# Reading a Cupin's Edge: What a Small Helical Binder Needs

## The target and its site

The target is a ChrR-like cupin domain-containing protein from Gammaproteobacteria, and the sequence used here may be only one domain of it. Cupins are built around a barrel of beta strands.

Target sequence: MTDSIAAKFPQLSSFDTSAVEWMDFEDDPNFNYPISYSIGILGACPESGTVDFLGRWAPNSYCHFHRHLGDTTSLILEGEQHTVETVNGESIHKVRRAGDYAQKPGGDVHMEYAGAEGSLVFFSMKAVDGKVFEVLANDQTVLNATLYEDFIAGKLPR

The binder is a 71-residue helical miniprotein.

Starting binder sequence: LTKADRVQIRAMVLAHRLEEEVGGAEEFRRRYGETDPEARRLLEAFDNAKTVEELVEVLEKMLAFLERKAQ

Backbone model:
Amino acid sequence: MTDSIAAKFPQLSSFDTSAVEWMDFEDDPNFNYPISYSIGILGACPESGTVDFLGRWAPNSYCHFHRHLGDTTSLILEGEQHTVETVNGESIHKVRRAGDYAQKPGGDVHMEYAGAEGSLVFFSMKAVDGKVFEVLANDQTVLNATLYEDFIAGKLPR
Amino acid sequence: LTKADRVQIRAMVLAHRLEEEVGGAEEFRRRYGETDPEARRLLEAFDNAKTVEELVEVLEKMLAFLERKAQ
């Protein structure tokens, strides 16, 4: 965010999560890395087919290996977020910190984890054929999917 | 979340999009501010925004302007 915006609107430097209803996701015996993160639903937009939510990662902890189905916007609100993606057989590791933004088309497959202080991330994701993201086994077999209708219902599968 | 919270998040996202698309408001001014009357009006609105809601509105218009220039 530019200095002129930050100077005029200092409230844009942080976000108050005290009213968020968190859904917690923890270790899964099918995975050999520490999983600890939470999702807080913010809403859905039928006109665009997008869902908005917050992701909160515990320190040095992962979410499940997954694929986003559609266009994804992300903004790091707090902490340090790591993503590892394989593109054409090459591992690409990106680190983003508070204020960093990305917009990517759907189809990317990655691992995500937080640094030593954890992380808070805003997401806006477009659903494709009713799916928002898919949890993947190591061989990319789809283990489960989270649907647009799950966001409408306010309850994500665990 | 309150309406104000959602507007805050939207403003944060749009500000970062403007940074990505053109390099922020300063670069927008450098590229378009002297040569394009619409850009000059948008920059006046940007400079005069007093609320986060007003900031969102002008940022949306600035991004739409950039999209039209890219066509």

No binding was measured for this document: the structures and the effects of every swap are computed.

The site joins the target's N-terminal stretch to a nearby face of strands. Phe9, Leu12 and Phe15 offer greasy surface in the loops, while Leu42, Leu75, Leu77 and Phe122 do so on the strands. Polar features lie among them: Lys8, Asp16, Tyr101 and exposed stretches of backbone. The binder's helix 1 covers most of this, with helices 3 and 4 reaching Ile5, Lys8 and Phe9.

## The Phe9 edge: binder positions 50 and 55

The first variant is K50R + L55I. In the starting design, the binder's Lys50 sits in a loop and only grazes the target's Phe9, while Leu55, on helix 4, rests squarely against it. The model expects K50R + L55I to make the binder bind the target worse, so the starting design remains the current lead. Arg50 and Ile55 still meet Phe9 much as before, so the contacts don't explain the drop.

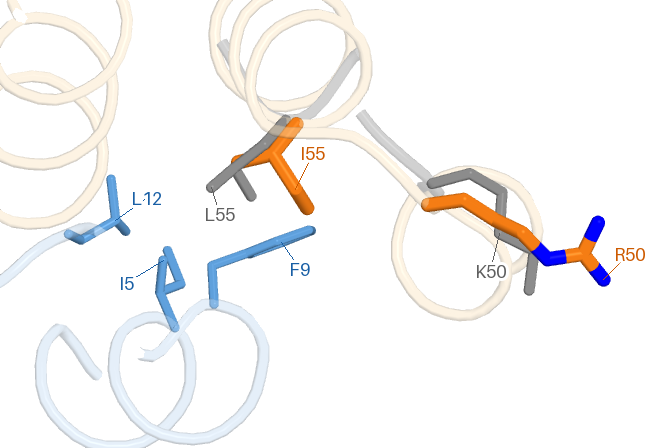
K50R and L55I beside the target's Ile5, Phe9 and Leu12, with old side chains in gray, new ones in orange and target residues in blue. These views use one predicted model apiece and draw its polar contacts as dashes; the text counts only contacts that most of the models share.

## Under the N-terminal loop: positions 8, 46 and 55

Next comes Q8Y + F46Y. On helix 1, the side chain of Gln8 hydrogen-bonds to the backbone of Gln11 and Ser14 and touches Leu12. On helix 3, Phe46 leans on Ile5, and its own backbone hydrogen-bonds to Lys8. As a result of Q8Y + F46Y, predicted affinity increases, and both swaps enter the current lead. Tyr8 now lies against Phe9, Gln11 and Phe15 and bonds to Phe9's backbone, while Tyr46 only skims Ser4 and Lys8. An aromatic ring at position 8 probably suits the two phenylalanines, though the pair was not separated.

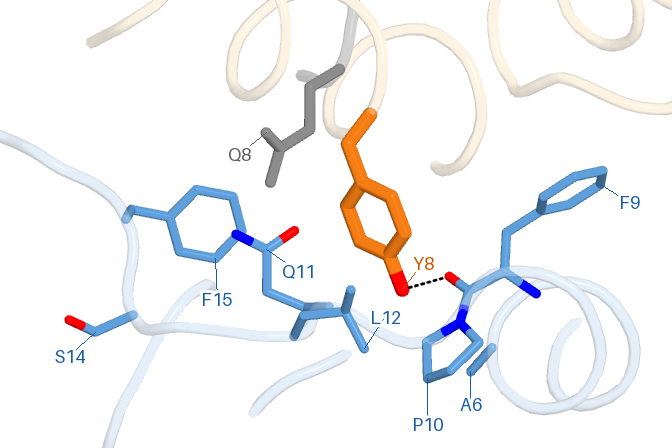
Q8Y among target residues Phe9, Gln11, Leu12 and Phe15.

The next variant, E26D + L55I, returns to position 55. Glu26, on helix 2, brushes Met1, and Leu55 now touches both Ile5 and Phe9. Relative to the current lead, E26D + L55I is predicted to leave complex formation about the same, and neither swap is kept. Asp26 has no steady contact with the target, and Ile55 holds on to both of its neighbors. Leucine and isoleucine are similar in size and greasiness, which may be why so little changes.

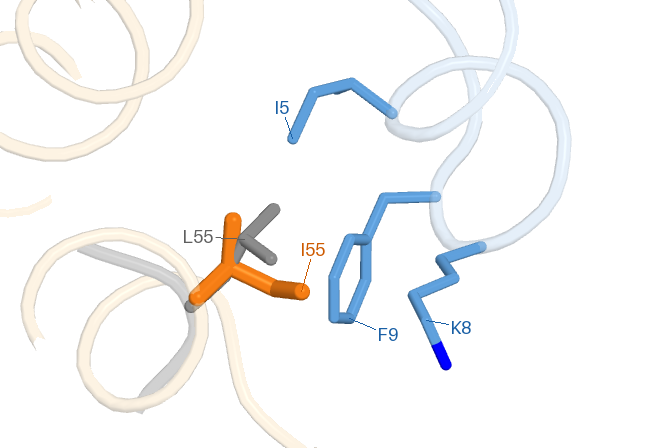
L55I next to the target's Ile5, Lys8 and Phe9.

## The Asp16 corner and the loop above it: positions 5 and 8

D5H is a single swap near the start of helix 1. Asp5 hydrogen-bonds to Gln11 and to the backbone of Asp16, and it sits against Phe15. The short version for D5H: likely no real change, by the model's estimate, so Asp5 stays for now. His5 keeps the bond to Asp16's backbone and gives up the one to Gln11, but it touches Leu12 and Asp16 as well as Phe15. The gains and losses plausibly cancel.

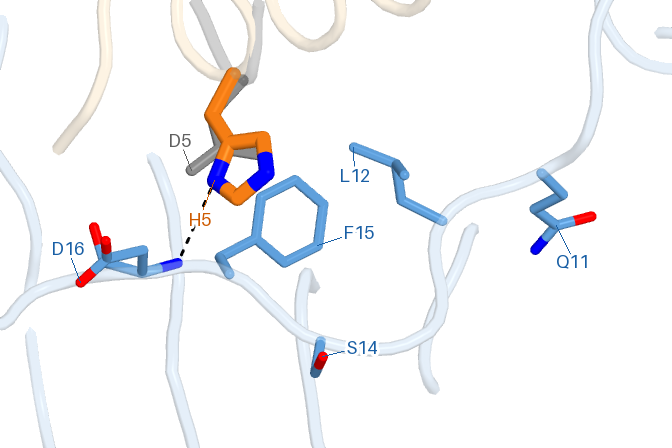
D5H near target residues Gln11, Leu12, Phe15 and Asp16.

Y8N + E19D tests position 8 again. Tyr8 is the residue lying over Phe9, Gln11 and Phe15, while Glu19, farther along helix 1, lightly touches Met1. The prediction for Y8N + E19D is that it makes the binder bind the target worse, and the current lead stands. Asn8 bonds to Gln11's backbone and reaches Leu12, but loses both phenylalanines; Asp19 settles against Met1. Asparagine is small and polar, so it likely covers less of the greasy surface.

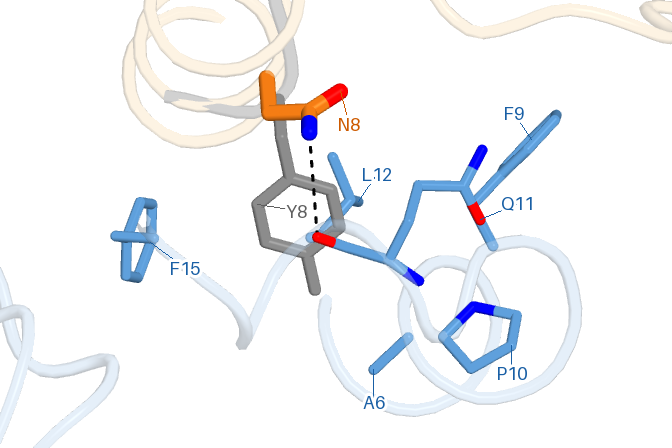
Y8N beside the target's Phe9, Gln11, Leu12 and Phe15.

D5H then returns in company, as D5H + M12Q + P37D + K50E. Asp5 has the contacts described above, Met12 lies on Ile5 and Leu75, Pro37 has no steady contact with the target, and Lys50 grazes Phe9. As a result of D5H + M12Q + P37D + K50E, predicted affinity increases, and all four swaps join the current lead. His5 behaves as it did alone, Gln12 touches the same residues as Met12, Asp37 stays clear of the target, and Glu50 still grazes Phe9. Tyr8 now bonds to Leu12's backbone instead of Phe9's. D5H made little difference by itself, so the gain probably depends on the other swaps, but nothing here shows which.

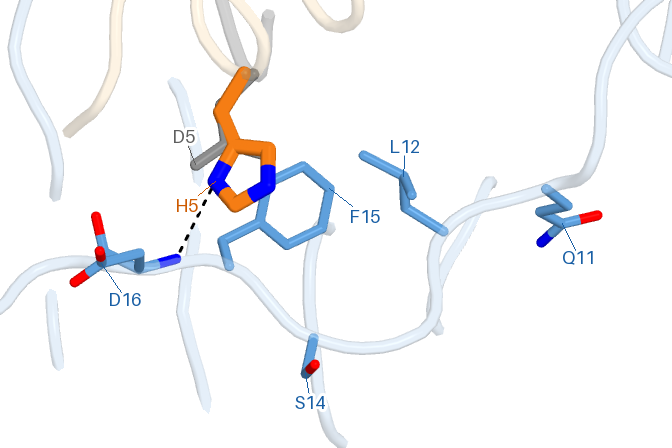
D5H, one of four swaps in this variant, near target residues Leu12, Phe15 and Asp16.

Y8F + E26N + Y46F + V52I follows. Tyr8 touches Ile5, Gln11, Leu12 and Phe15 and bonds to Leu12's backbone. Glu26 has no steady contact, Tyr46 skims Ser4 and Lys8, and Val52 on helix 4 sits on Phe9. Relative to the current lead, Y8F + E26N + Y46F + V52I is predicted to strongly disfavor complex formation, so none of it is kept. Phe8 remains well buried among greasy neighbors, and Ile52 even adds Leu12, but the bond from position 8 is gone. Phenylalanine has no hydroxyl to make it, which may contribute, although four swaps changed together.

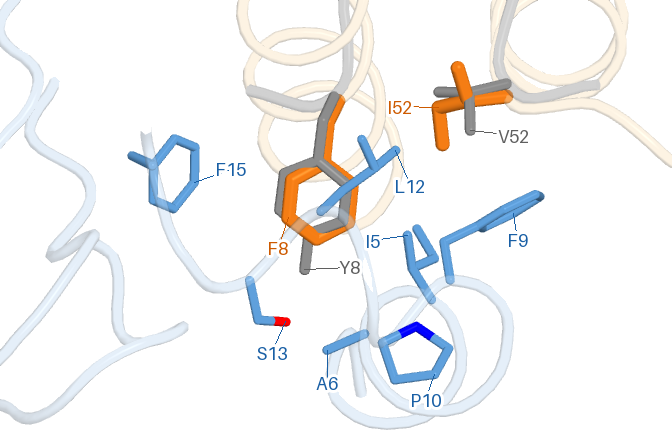
Y8F and V52I around the target's Ile5, Phe9, Leu12 and Phe15.

## The greasy anchors: positions 1 and 9

L1V + I9V + A49L + E50R works mainly on two greasy contacts. Leu1 touches Leu42 and Leu54, and its backbone bonds to the backbone of Asp16. Ile9 sits among Phe15, Leu77 and Phe122. Ala49 and Glu50 make only light contact around Lys8 and Phe9. The short version for L1V + I9V + A49L + E50R: likely much worse binding, as modelled, and the current lead is unchanged. The model finds no placement it trusts, so there are no new contacts to read. Valine is smaller than either residue it replaces at positions 1 and 9, and underfilled greasy pockets are one possible reason.

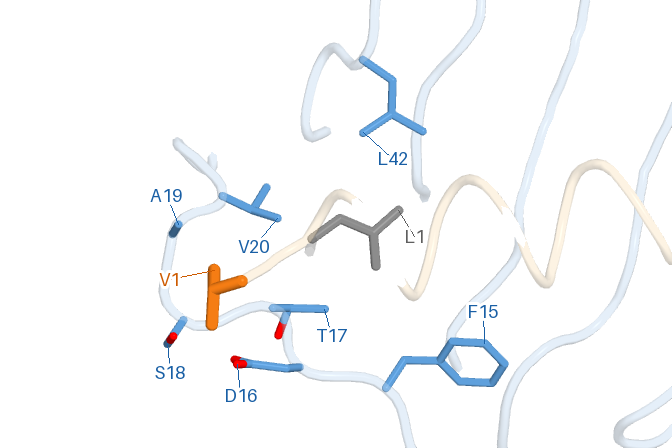
L1V, laid onto the earlier design's pose, near the target's Phe15, Asp16 and Leu42.

L1F + I9T changes the same two anchors, with the same starting contacts. L1F + I9T is predicted to make the binder bind the target far worse, and both original residues stay. Again the modelled complex has no dependable arrangement. Threonine puts a polar group where Ile9 met only greasy side chains, a likely handicap, but the effect of Phe1 cannot be separated from it.

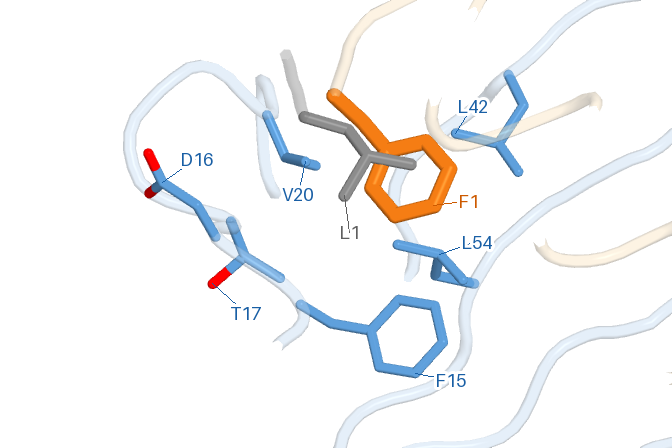
L1F near target residues Phe15, Asp16, Leu42 and Leu54.

## The middle of helix 1: positions 12 to 20

H16A stands alone. The side chain of His16 hydrogen-bonds to Gly99's backbone and rests against Tyr101. As a result of H16A, predicted affinity decreases sharply, and His16 stays. The model no longer commits to a way of docking the binder. Alanine can supply neither the ring nor the hydrogen bond, which probably explains much of the loss.

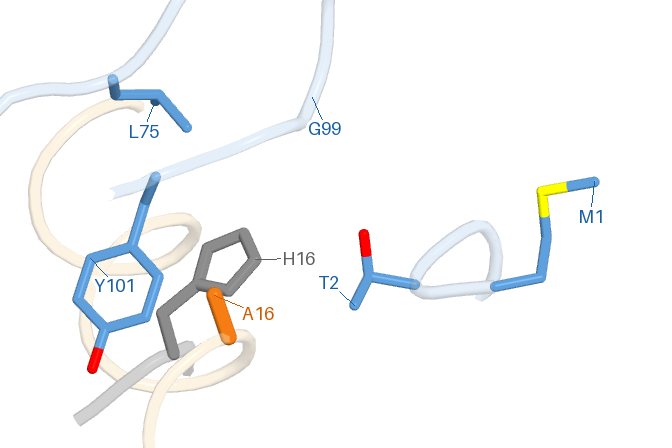
H16A beside the target's Leu75, Gly99 and Tyr101.

R6Q + Y8H + Q12R + E20K spreads along the helix. Arg6 touches Leu42 and bonds to its backbone, Tyr8 holds its place around Phe15, Gln12 lies on Ile5 and Leu75, and Glu20 bonds to Tyr101. Relative to the current lead, R6Q + Y8H + Q12R + E20K is predicted to strongly disfavor complex formation, and it is set aside. The binder shifts on the target. Arg12 gains several contacts, including bonds to the backbone of Leu12, Ile76 and Leu77, but Gln6 and Lys20 lose steady contact and His8 keeps only Leu12 and Phe15. The lost contacts at positions 6, 8 and 20 may outweigh what Arg12 gains.

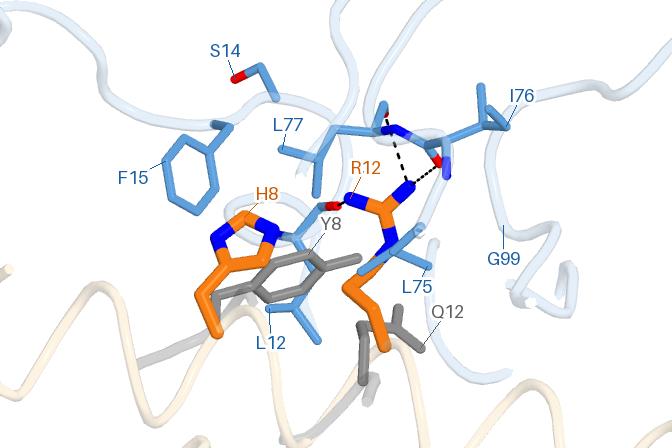
Y8H and Q12R around the target's Leu12, Phe15, Leu75 and Leu77.

H5W + Y8H + A15E + T51D pairs the two loop-facing positions with two lighter ones. His5 touches Leu12, Phe15 and Asp16 and bonds to Asp16's backbone, and Tyr8 is as before. Ala15 brushes Ser4 and Ile5, and Thr51 brushes Phe9. The short version for H5W + Y8H + A15E + T51D: likely far worse binding, according to the model, so the current lead holds. No reliable pose emerges. Trading tyrosine for a smaller, more polar histidine at position 8 could hurt, but the other three swaps are equally open to blame.

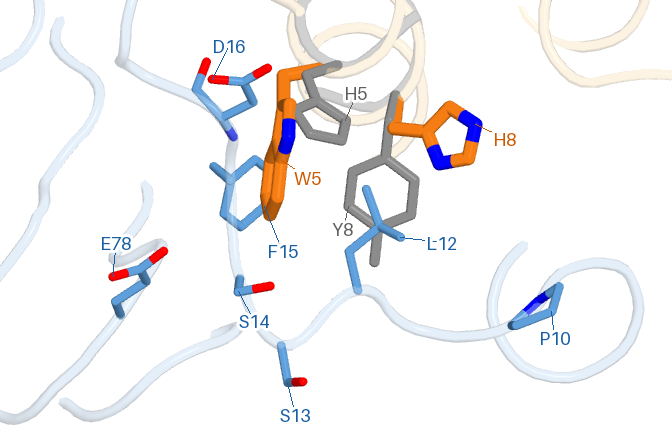
H5W and Y8H, laid onto the earlier design's pose, near target residues Leu12, Phe15 and Asp16.

A15Y + H16N + Y46I + A49L puts a bulky ring beside a changed His16. Ala15 brushes Ser4 and Ile5, His16 has its Gly99 and Tyr101 contacts, Tyr46 skims Ser4 and Lys8, and Ala49 lightly meets Lys8 and Phe9. The model has A15Y + H16N + Y46I + A49L making the binder bind the target much worse, and nothing is carried over. Once more, the binding arrangement is left unresolved. Tyrosine is far larger than alanine and may crowd a close contact, though the lost histidine is just as plausible a cause.

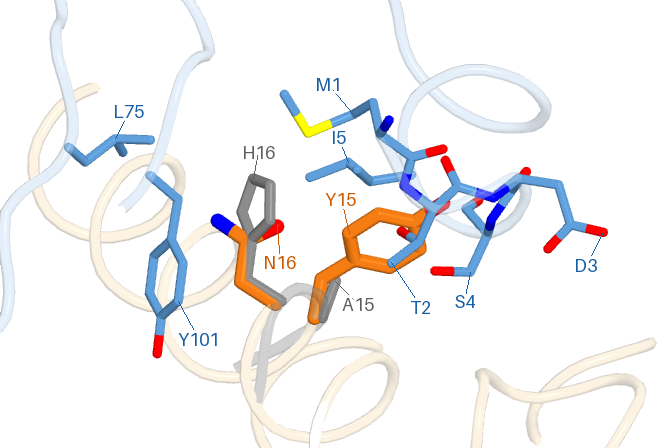
A15Y and H16N, laid onto the earlier design's pose, near the target's Ser4, Ile5, Leu75 and Tyr101.

## Helix 3 and the Ile5–Lys8 side

A39G sits on helix 3, where Ala39 has no steady contact with the target. As a result of A39G, predicted affinity increases, and Gly39 joins the current lead. Gly39 does not touch the target either. Elsewhere, Ala15 now meets Ile5 and Ala6, and His16 reaches Ala6, while His5 loses Leu12, and Tyr8 and Gln12 both lose Ile5. These mixed shifts do not clearly explain the gain, and glycine usually makes a helix less stable, not more.

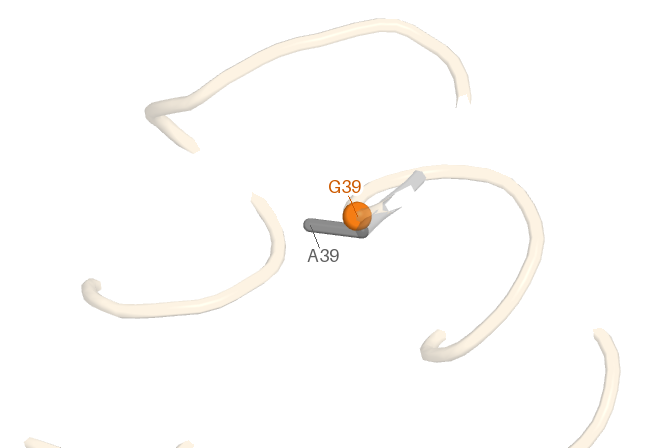
A39G on helix 3 of the binder, with no target residue close enough to be drawn.

E19Q + F28I changes two residues that touch Ile5. Glu19 lies on Ser4 and Ile5 and bonds to Ile5's backbone, and Phe28, on helix 2, rests on Ile5. Relative to the current lead, E19Q + F28I is predicted to disfavor complex formation, so both originals stay. Gln19 bonds to Thr2 instead, and Ile28 moves over to Met1. Weaker cover of Ile5 is a reasonable suspect.

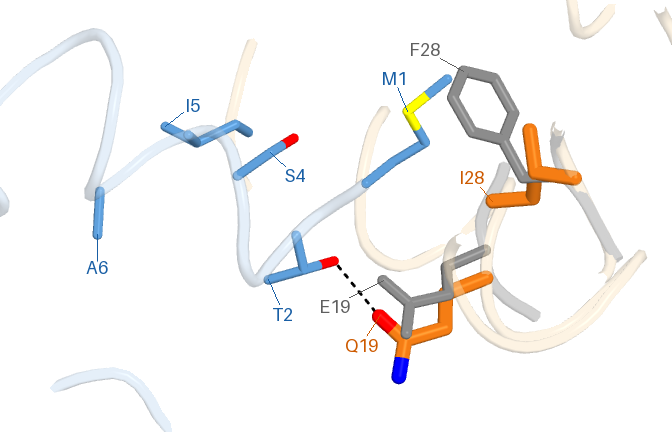
E19Q and F28I near target residues Met1, Thr2, Ser4 and Ile5.

I9V + D47S returns to the greasy anchor. Ile9 still touches Phe15, Leu77 and Phe122, and Asp47, on helix 3, grazes Lys8. The short version for I9V + D47S: likely worse binding, by prediction, and the current lead stays. Val9 keeps all three neighbors, and Ser47 gains a bond from its backbone to Lys8. Valine is slightly smaller than isoleucine and may fill the space less well, but D47S could also matter.

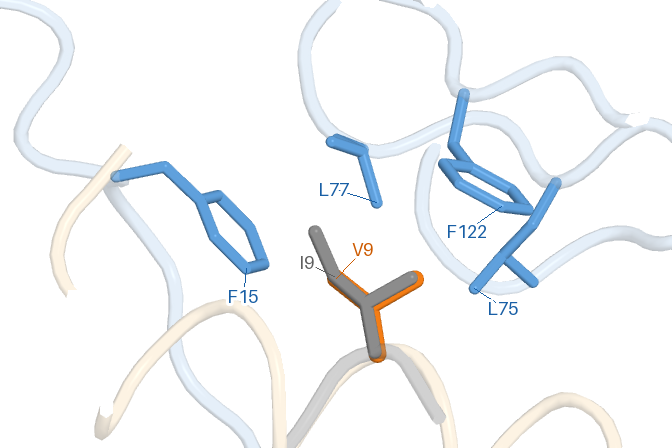
I9V among the target's Phe15, Leu77 and Phe122.

L55H is a single swap on helix 4, where Leu55 lies against Lys8 and Phe9. The computed verdict is that L55H makes the binder bind the target far worse, and Leu55 remains. His55 touches Ile5 and Phe9 but no longer Lys8. A polar ring is probably a poor stand-in for a greasy side chain here.

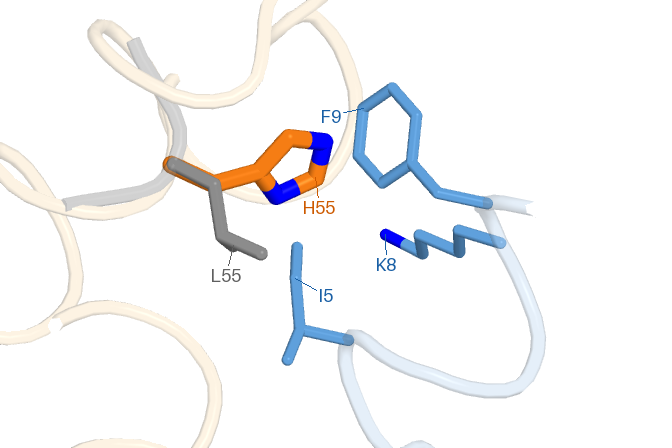
L55H beside the target's Ile5, Lys8 and Phe9.

Y46W, also alone, enlarges the ring on helix 3. Tyr46 now sits firmly on Ile5 and Lys8, and its backbone hydrogen-bonds to Lys8. As a result of Y46W, expected affinity decreases, and Tyr46 stays. Trp46 keeps the backbone bond and the contact with Lys8 but loses Ile5. The bulkier ring may simply fit less well.

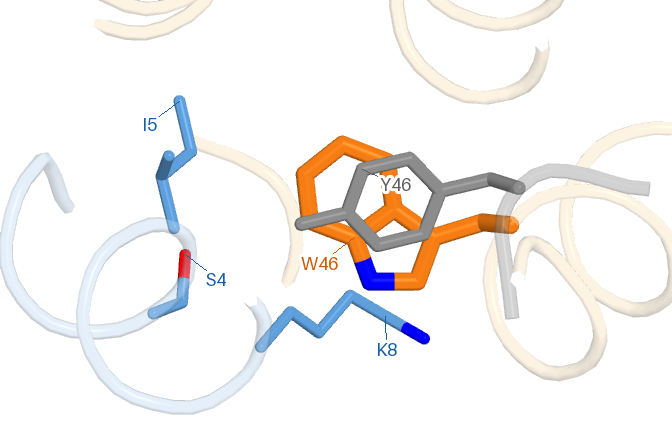
Y46W near the target's Ser4, Ile5 and Lys8.

## The finished interface

The best design overall is the one that took in A39G. It carries Q8Y + F46Y, then D5H + M12Q + P37D + K50E, then A39G, and it is predicted to bind far better than the starting design.

Final binder sequence: LTKAHRVYIRAQVLAHRLEEEVGGAEEFRRRYGETDDEGRRLLEAYDNAETVEELVEVLEKMLAFLERKAQ

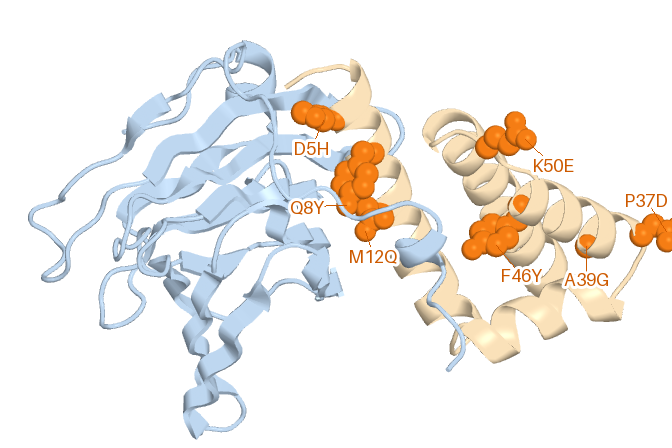
The whole final complex, with the target in pale blue, the binder in pale orange and the side chains that differ from the start as orange spheres.

## What this target wants from a binder

The predictions favor a helix 1 that is greasy where it meets the strands and able to hydrogen-bond where it meets the loops. Position 9 needs a full-sized greasy side chain among Phe15, Leu77 and Phe122: every variant with valine or threonine there fares worse, though always alongside other swaps. Leu1, against Leu42 and Leu54, also looks worth keeping, on similarly shared evidence.

Position 8 favors tyrosine, which pairs an aromatic ring with a hydrogen-bonding group near Leu12 and Phe15. Asparagine, phenylalanine and histidine all appear in losing variants, but never alone. At position 5, aspartate and histidine are about equally good by themselves, and both bond to Asp16's backbone.

His16 has the clearest support on helix 1, since removing its side chain alone is predicted to be very costly. Glu19 and Glu20, near Ile5 and Tyr101, are sensible to keep, with less certainty.

On the Ile5–Lys8–Phe9 side, position 55 should stay greasy: leucine is the safest choice, isoleucine is uncertain and histidine is strongly disfavored. Position 46 favors tyrosine over the larger tryptophan. What to avoid, then, is trimming the greasy anchors, placing polar groups against them, or giving up the side chain of His16. The gain from A39G is a reminder that a residue far from the target can matter for reasons its contacts do not show.